A binder for this site has to cover a broad, greasy surface while accommodating the charges around it. The target, an HPt domain-containing protein from a Syntrophobacteraceae bacterium, presents leucine-rich helices interspersed with acidic, basic and polar side chains. Burying nonpolar surface is generally favorable, but burying a charge without a partner is costly.

Target sequence: MERVEGDRELLRELLHLYFQEYPKLLAGISLAIDSRQADHVERLAHSLKSALLNLSAKPAADAAYHVERLGRDSKFQEAAASLTLLKKQLEVLHNAMVQHLKTSLP

The starting design is a helical minibinder of 91 residues: SSKKAKAIIKKAEKAGKAYKKALEEGGDEEEIKEAKEELRFFLIAMLMLLLMAVYKGDEELLKEVKEAMKNIKYILGSKEFKKVAEEIIFQ

In silico complex, binder last:
């Protein structure tokens, strides 16, 4: 009981921090696209793809892969459109994560 | 903070070991379910840490969390790890 409450508090703190920082991740990719920084878009999207694959988040990882490829090829208008899809897939992932946490967080 | 991240990593690895033990030693259904839910909580936490590390360019944190994920995959085996991880995404 007390151990479970300590873990829930730790997770709640992480969740709050994550929600404060999460929009900055997407803004960073968007800024790199708007600045036509092909290598930066590719590297950010690659790292995001890799992180997502650690938990088998394939729809979001596939969207990140498209942004990565388009950034590598300097197709910034297409990368911007692909970023919209990535945002949607991350929102789906985010909702799934929150739903799991709700079943165990008071 | 780095202390909270390390605590999450240690708890995730402990949860992975506990789930593996419950599966191998034939814990009752509730015991297995509780161990699995505990692991899922910390896998979600680790994904949050990974995403934040990517944003901040925190290579040390990224390496530590990836190594922990690798350790959990080793403990459970790739098939069981994928099953648990996919339940987060598709439920």
């Amino acid at each position: 009981m007390e151990r479970v409450e300590g873990d829930r508090e730790l997770l709640r703190e992480l969740l709050h921090l994550y929600f404060q920082e999460y929009p900055k991740l997407l803004a960073g990719i968007s800024l790199a696209i708007d600045s036509r920084q092909a290598d930066h878009v590719e590297r950010l999207a690659h790292s995001l793809k890799s992180a997502l694959l650690n938990l088998s988040a394939k729809p979001a990882a596939d969207a990140a892969y498209h942004v990565e490829r388009l950034g590598r090829d300097s197709k910034f208008q297409e990368a911007a459109a692909s970023l919209t899809l990535l945002k949607k897939q991350l929102e789906v992932l985010h909702n799934a994560m929150v739903q799991h946490l709700k079943t165990s967080l008071p | 903070s780095s202390k909270k991240a390390k605590a999450i990593i240690k708890k995730a690895e402990k949860a992975g070991k506990a789930y593996k033990k419950a599966l191998e030693e034939g814990g009752d259904e509730e015991e297995i379910k509780e161990a699995k839910e505990e692991l899922r909580f910390f896998l979600i936490a680790m994904l949050m840490l990974l995403l934040m590390a990517v944003y901040k360019g925190d290579e040390e944190l990224l390496k530590e969390v990836k190594e922990a994920m690798k350790n959990i995959k080793y403990i459970l085996g790739s098939k069981e790890f994928k099953k648990v991880a996919e339940e987060i995404i598709f439920q």

All structures and binding outcomes here are computed, and none has been tested experimentally.

The binder's helix 2 lies across the target's nonpolar surface. Helix 1 meets the region around target D7 and L10, while helices 3 and 4 reach target N54, L55 and H100. Each trial changes binder residues in the running best, initially the starting design.

## Trial 1

With L51E+M69I, predicted affinity falls sharply. Binder L51 in helix 2 rests against target Y18, and M69 in helix 3 against target N54 and L55. The variant cannot be placed reliably. Burying glutamate among nonpolar groups is a plausible cause, though the changes are not separated.

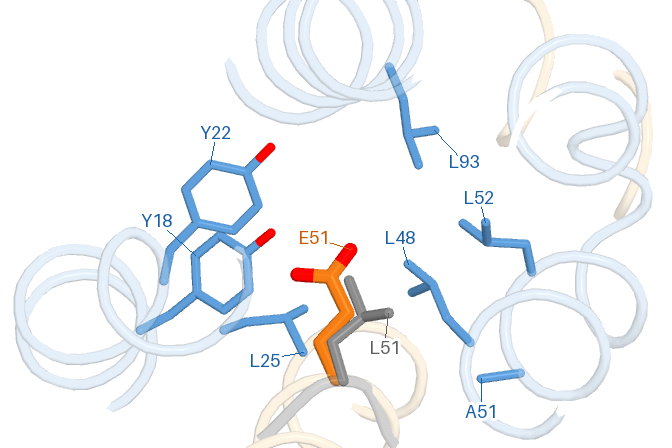
L51E, laid onto the earlier design's pose near target Y18, L25 and L48, with the old side chain gray, the new one orange and target residues blue. These views use one predicted model apiece and draw its polar contacts as dashes; the text counts only contacts that most of the models share.

## Trial 2

L47Y+L49A+L51V gives a far poorer predicted binder. In helix 2, the original leucines cover target L55 and L93, L14, and Y18, respectively. No dependable binding arrangement emerges, perhaps because tyrosine crowds one spot while alanine and valine leave gaps.

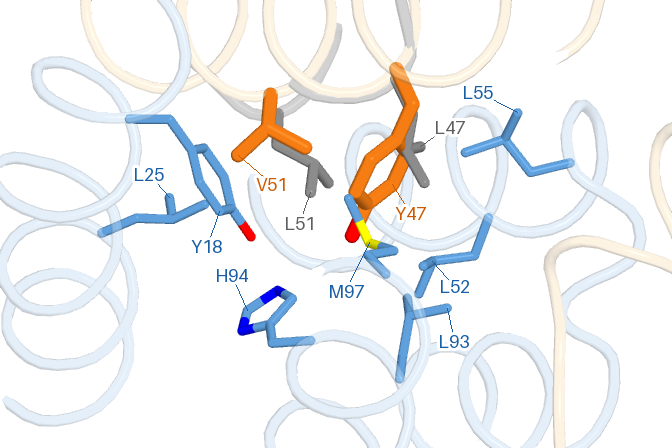
L47Y and L51V near target Y18, L55 and L93.

## Trial 3

I44F+F81M+K82H lowers predicted affinity greatly. Binder I44 in helix 2 nestles against target M97, H100 and L101, whereas F81 and K82 in helix 4 only graze the target. The new contacts are uncertain, but the ring at 44 may be too bulky.

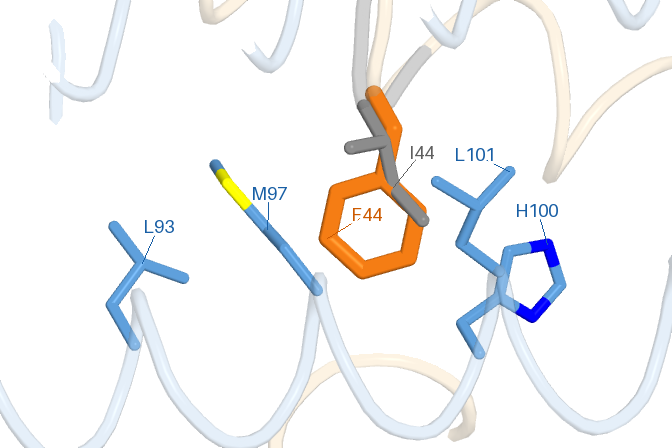
I44F near target M97, H100 and L101.

## Trial 4

V54M alone makes predicted affinity fall steeply. The helix 2 valine sits against target S47, and with methionine the binder finds no convincing position. A longer side chain may not fit here. The starting design remains the running best.

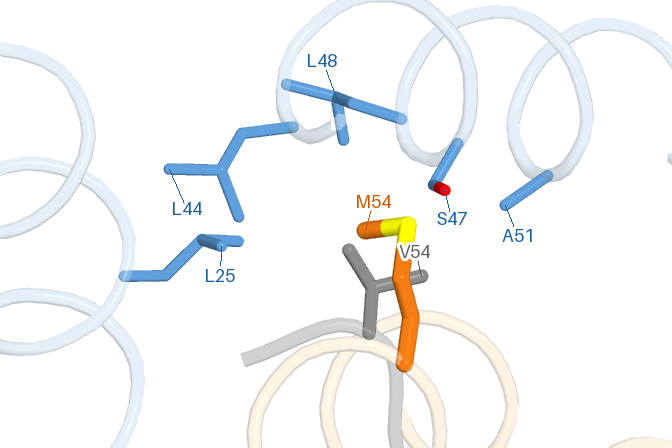
V54M near target L44, S47 and L48.

## Trial 5

With K4L+E38R, predicted affinity rises. In helix 1, leucine gives up lysine's salt bridge to target E13 but lies along target L10, E13 and L14. In helix 2, arginine replaces a like-charge encounter with target D7 by a salt bridge, and also touches target R3. Either nonpolar coverage or charge matching could help, and both changes are carried forward.

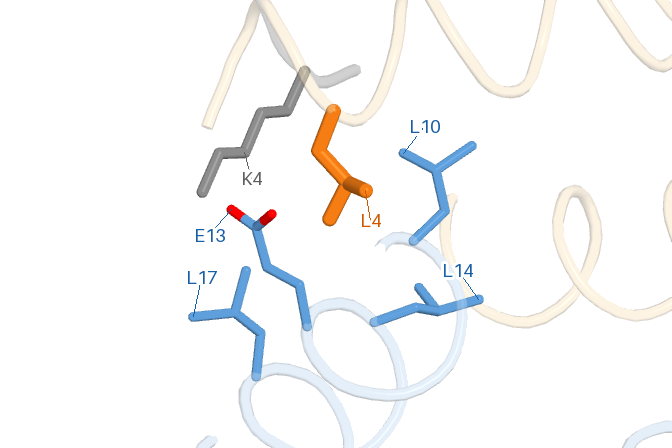
K4L near target L10, E13 and L14.

## Trial 6

The L4Q+A85Y variant is a much poorer predicted binder. Polar glutamine replaces the leucine covering target L10 and L14, and a large ring replaces the helix 4 alanine beside target L55. Either might disrupt the fit, but the modelled complex is too uncertain to tell.

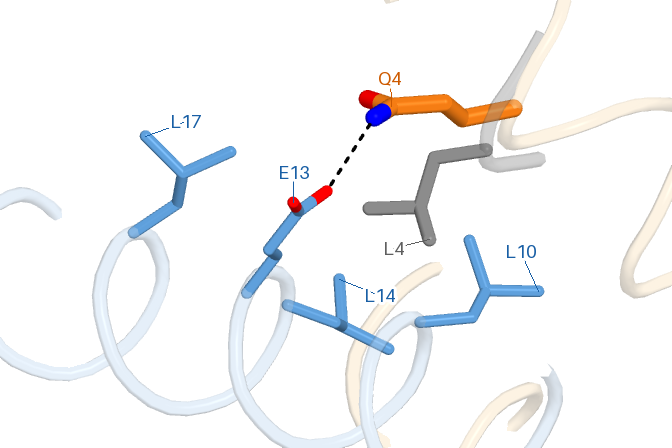
L4Q near target L10, E13 and L14.

## Trial 7

L43D+L50E leaves predicted affinity about level. In helix 2, position 43 loses target L55, while E50 stays against target A51 and hydrogen-bonds to target N54. The polar bond may offset the lost nonpolar contact. Neither change is kept.

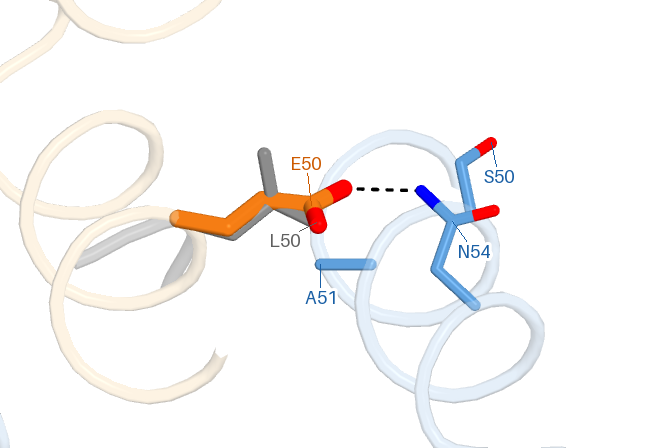
L50E near target S50, A51 and N54.

## Trial 8

F41P raises predicted affinity substantially and joins the running best. The helix 2 phenylalanine reaches target L11, L101, S104 and L105, of which proline retains only L11. Neighboring binder F42 gains target L11, while binder L51 loses target Y18 and L52. Proline usually strains a helix, and these contacts do not readily explain the gain. Removing the aromatic ring may let the binder settle differently.

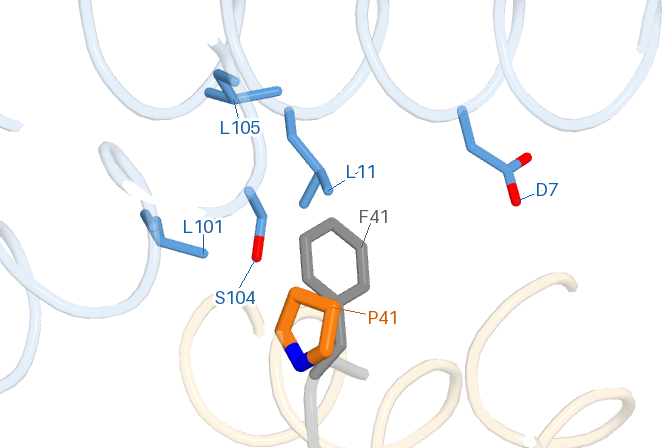
F41P near target L11, L101 and S104.

## Trial 9

L47I+Y55R+A85M yields a better predicted binder. In helix 2, R55 keeps tyrosine's contacts with target K24 and L25 and adds a salt bridge to target E21. Arginine's long stem and charged tip seem suited to this mixed patch. Binder I47 retains target L55 and M97 but loses L93, and M85 stays on target L55. All three are carried forward and share the credit.

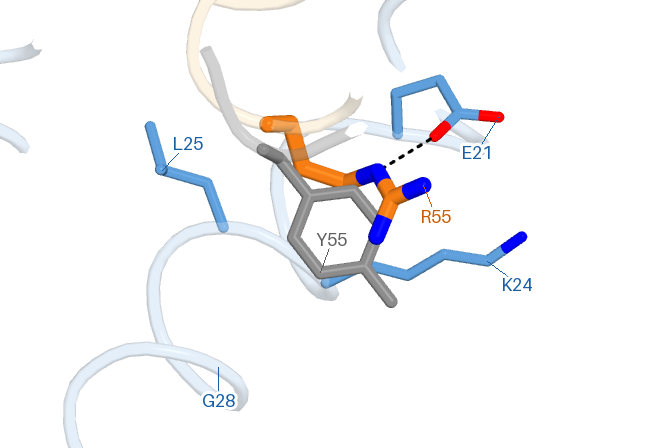
Y55R near target E21, K24 and L25.

## Trial 10

After V54I, predicted affinity is essentially unchanged, so valine stays. Both side chains touch target S47 and L48. Given the methionine result, this position appears to tolerate a compact, branched residue more readily than a long one.

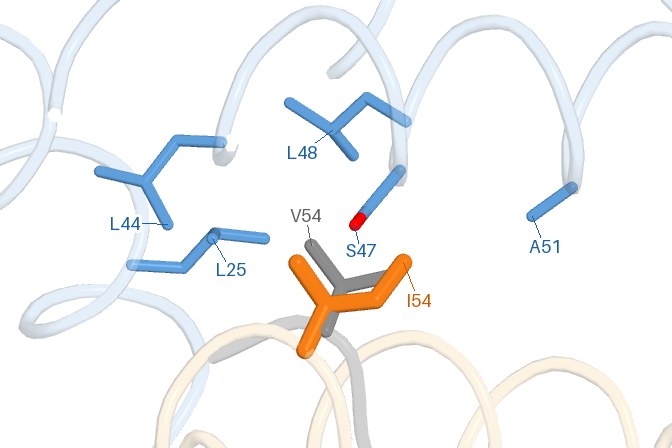
V54I near target S47, L48 and A51.

## Trial 11

P41L+V54I+F81Y makes a comparable predicted binder and is not adopted. Binder L41 reaches target S104, I54 keeps valine's partners, and the Y81 hydroxyl allows hydrogen bonding to target N54, including its backbone. Such bonds may only repay the cost of displacing water.

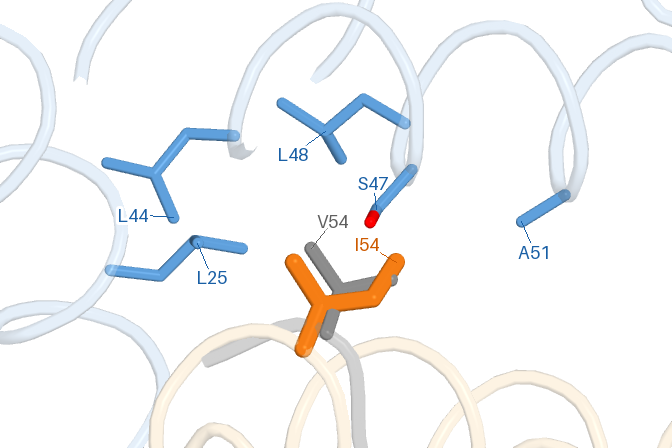
V54I near target L44, S47 and L48.

## Trial 12

With R55L+M69F+F90Y, predicted affinity falls. Leucine at binder position 55 keeps target L25 but loses K24 and the E21 salt bridge. Position 69 shifts from target N54 to L55, and position 90 in helix 4 stays on target P59. The missing charge pair may matter, although binder L51 also loses target Y18 and L25.

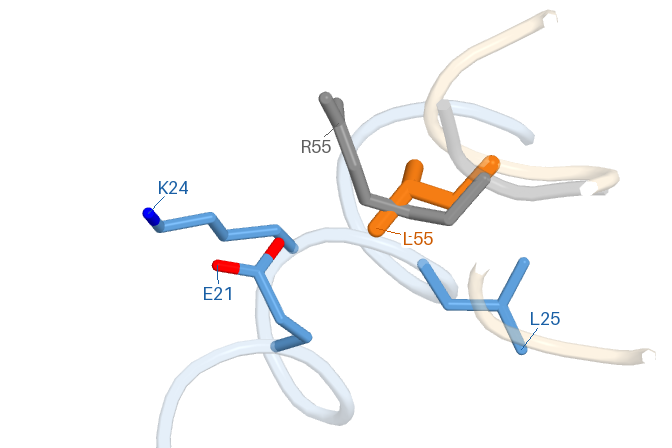
R55L near target E21, K24 and L25.

## Trial 13

V54I+I89L produces a large fall in predicted affinity. Position 54 trades target S47 for A51, while position 89 in helix 4 still meets target A57 and L93. Binder I44 slides from target H100 and L101 toward L93 and A96. Since V54I alone is neutral, suspicion falls on the altered branching at 89, or on the combination.

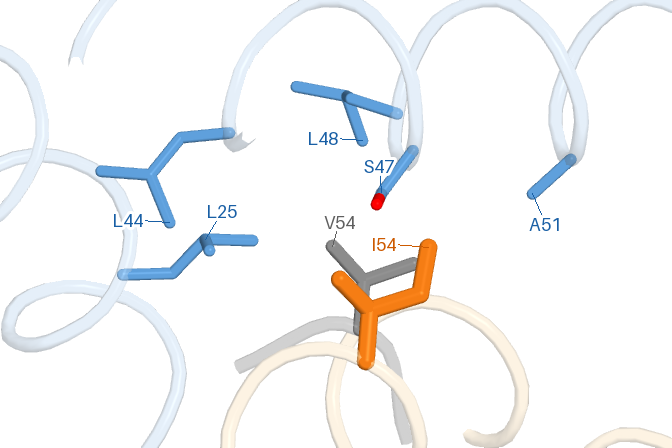
V54I near target S47, L48 and A51.

## Trial 14

L62F makes little difference to predicted affinity and is set aside. The helix 3 leucine only brushes target S47, whereas phenylalanine lies on target S50 and A51. Binder K66 loses its packing against target S50, so the ring may be exchanging one contact for another.

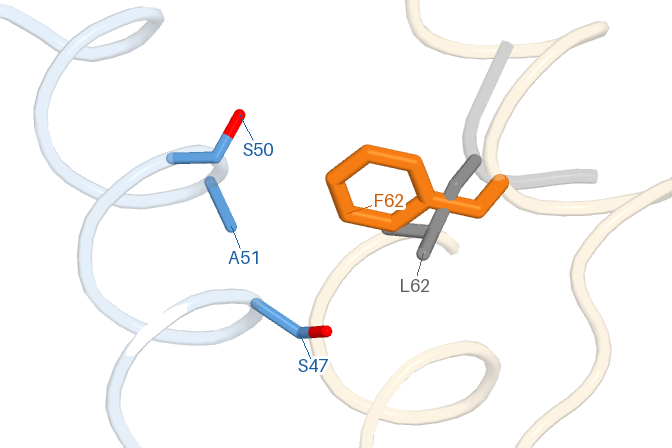
L62F near target S47, S50 and A51.

## Trial 15

With P41L alone, predicted affinity holds steady, and proline stays. By now proline only skims the target, while leucine rests on target S104. Their similar performance suggests that the earlier gain comes from removing phenylalanine more than from any special property of proline.

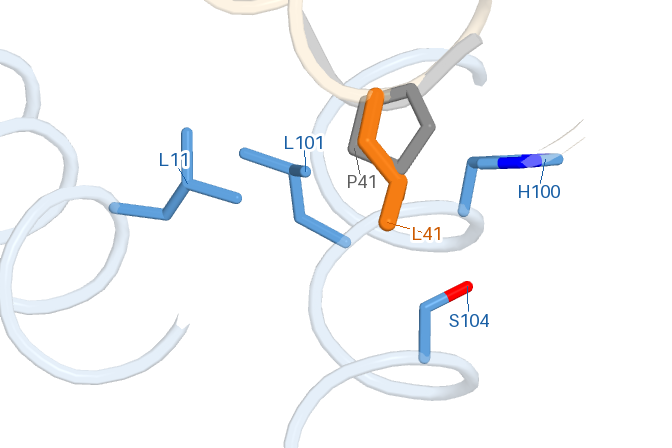
P41L near target L11, L101 and S104.

## Trial 16

M69L+K82A gives a similar predicted binder and is not retained. Position 69 loosens its contact with target N54, and position 82 has no lasting target partner before or after. Neither original side chain seems essential.

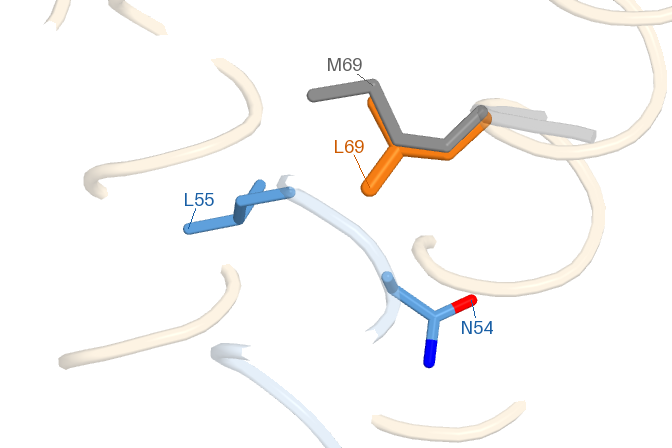
M69L near target N54 and L55.

## Trial 17

L4F+I44L results in a poorer predicted binder. Binder F4 keeps leucine's partners and adds target L17. Position 44 holds target M97 but swaps H100 and L101 for L93 and A96. This resembles the shift in trial 13, hinting that the original seating matters, though the ring at 4 may also contribute.

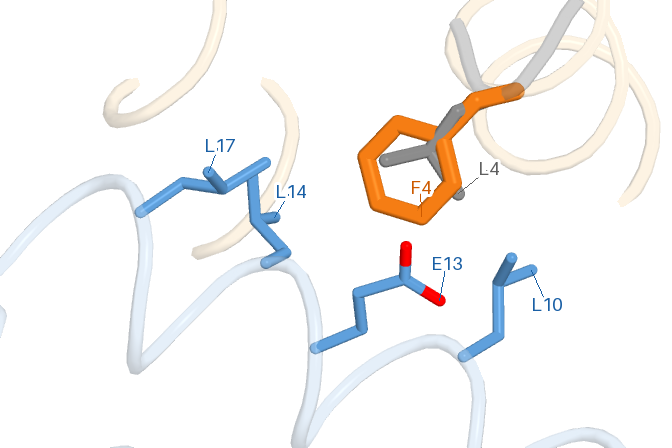
L4F near target L10, L14 and L17.

## Trial 18

Under K56R+K66G, predicted affinity scarcely moves. Binder R56 in helix 2 turns a simple contact with target E21 into a salt bridge, while glycine in helix 3 forfeits lysine's hydrogen bond to target S50. The effects may cancel, and both lysines stay.

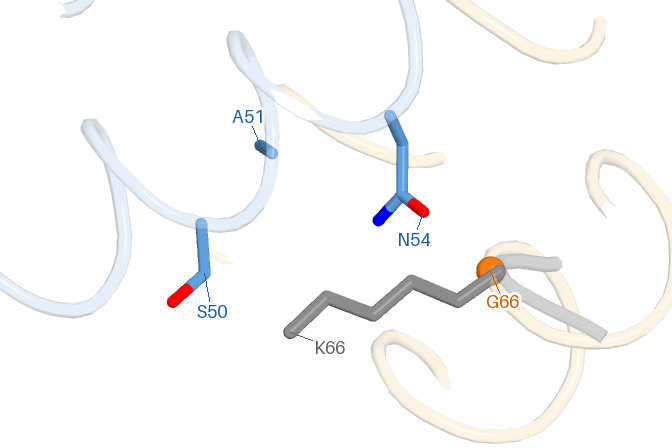
K66G near target S50, A51 and N54.

## Trial 19

I8V+L51W leaves predicted affinity much the same and is not kept. Tryptophan extends beyond target Y18 and L25 to target L48, A51, L52, L55, L90 and L93, while the shorter V8 in helix 1 loses target L14. There appears to be room for a large nonpolar group at 51, though any benefit may be masked by the loss at 8.

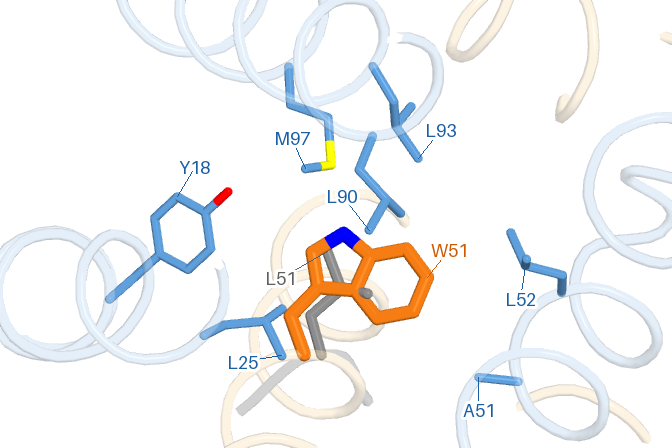
L51W near target Y18, L25, L52 and L93.

## The resulting design

The overall best carries K4L+E38R+F41P+L47I+Y55R+A85M. It is a far better predicted binder than the start, with a confidently modelled interface.

Final sequence: SSKLAKAIIKKAEKAGKAYKKALEEGGDEEEIKEAKERLRPFLIAMIMLLLMAVRKGDEELLKEVKEAMKNIKYILGSKEFKKVMEEIIFQ

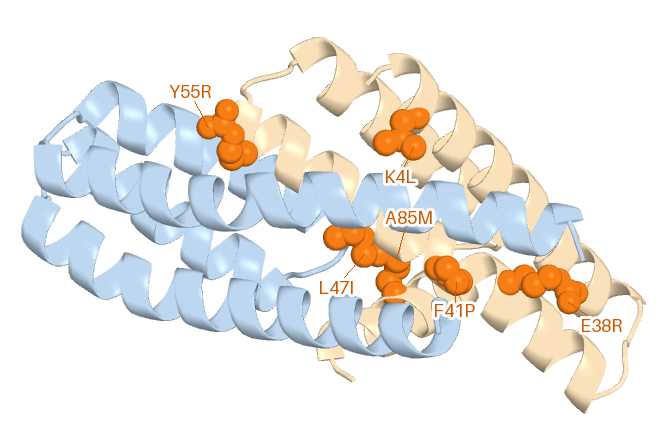
The whole final complex, with the target pale blue, the binder pale orange and side chains that differ from the start as orange spheres.

## What this target wants

The predictions favor a nonpolar face on helix 2, where binder I44, I47, M48, L51 and M52 cover target Y18, L55, M97, L101 and their neighbors. On one flank, binder L4 and I8 cover target L10 and L14. On the other, binder M85 and I89 meet target L55, A57 and L93.

Around this core, they favor positive side chains near the target's acids, with binder R55 pairing with target E21 and binder K11 with target D7. R38 removes an acid beside target D7, although its own salt bridge does not persist in the final model.

Shape matters alongside chemistry. The clearest predicted preferences are proline or leucine over phenylalanine at binder position 41, and valine or isoleucine over methionine at 54. Combined changes argue more tentatively for keeping isoleucine at 44 and 89, and against an acidic or smaller residue at 51, tyrosine at 47 or 85, and leucine at 55. Extra contacts alone do not ensure that predicted affinity rises.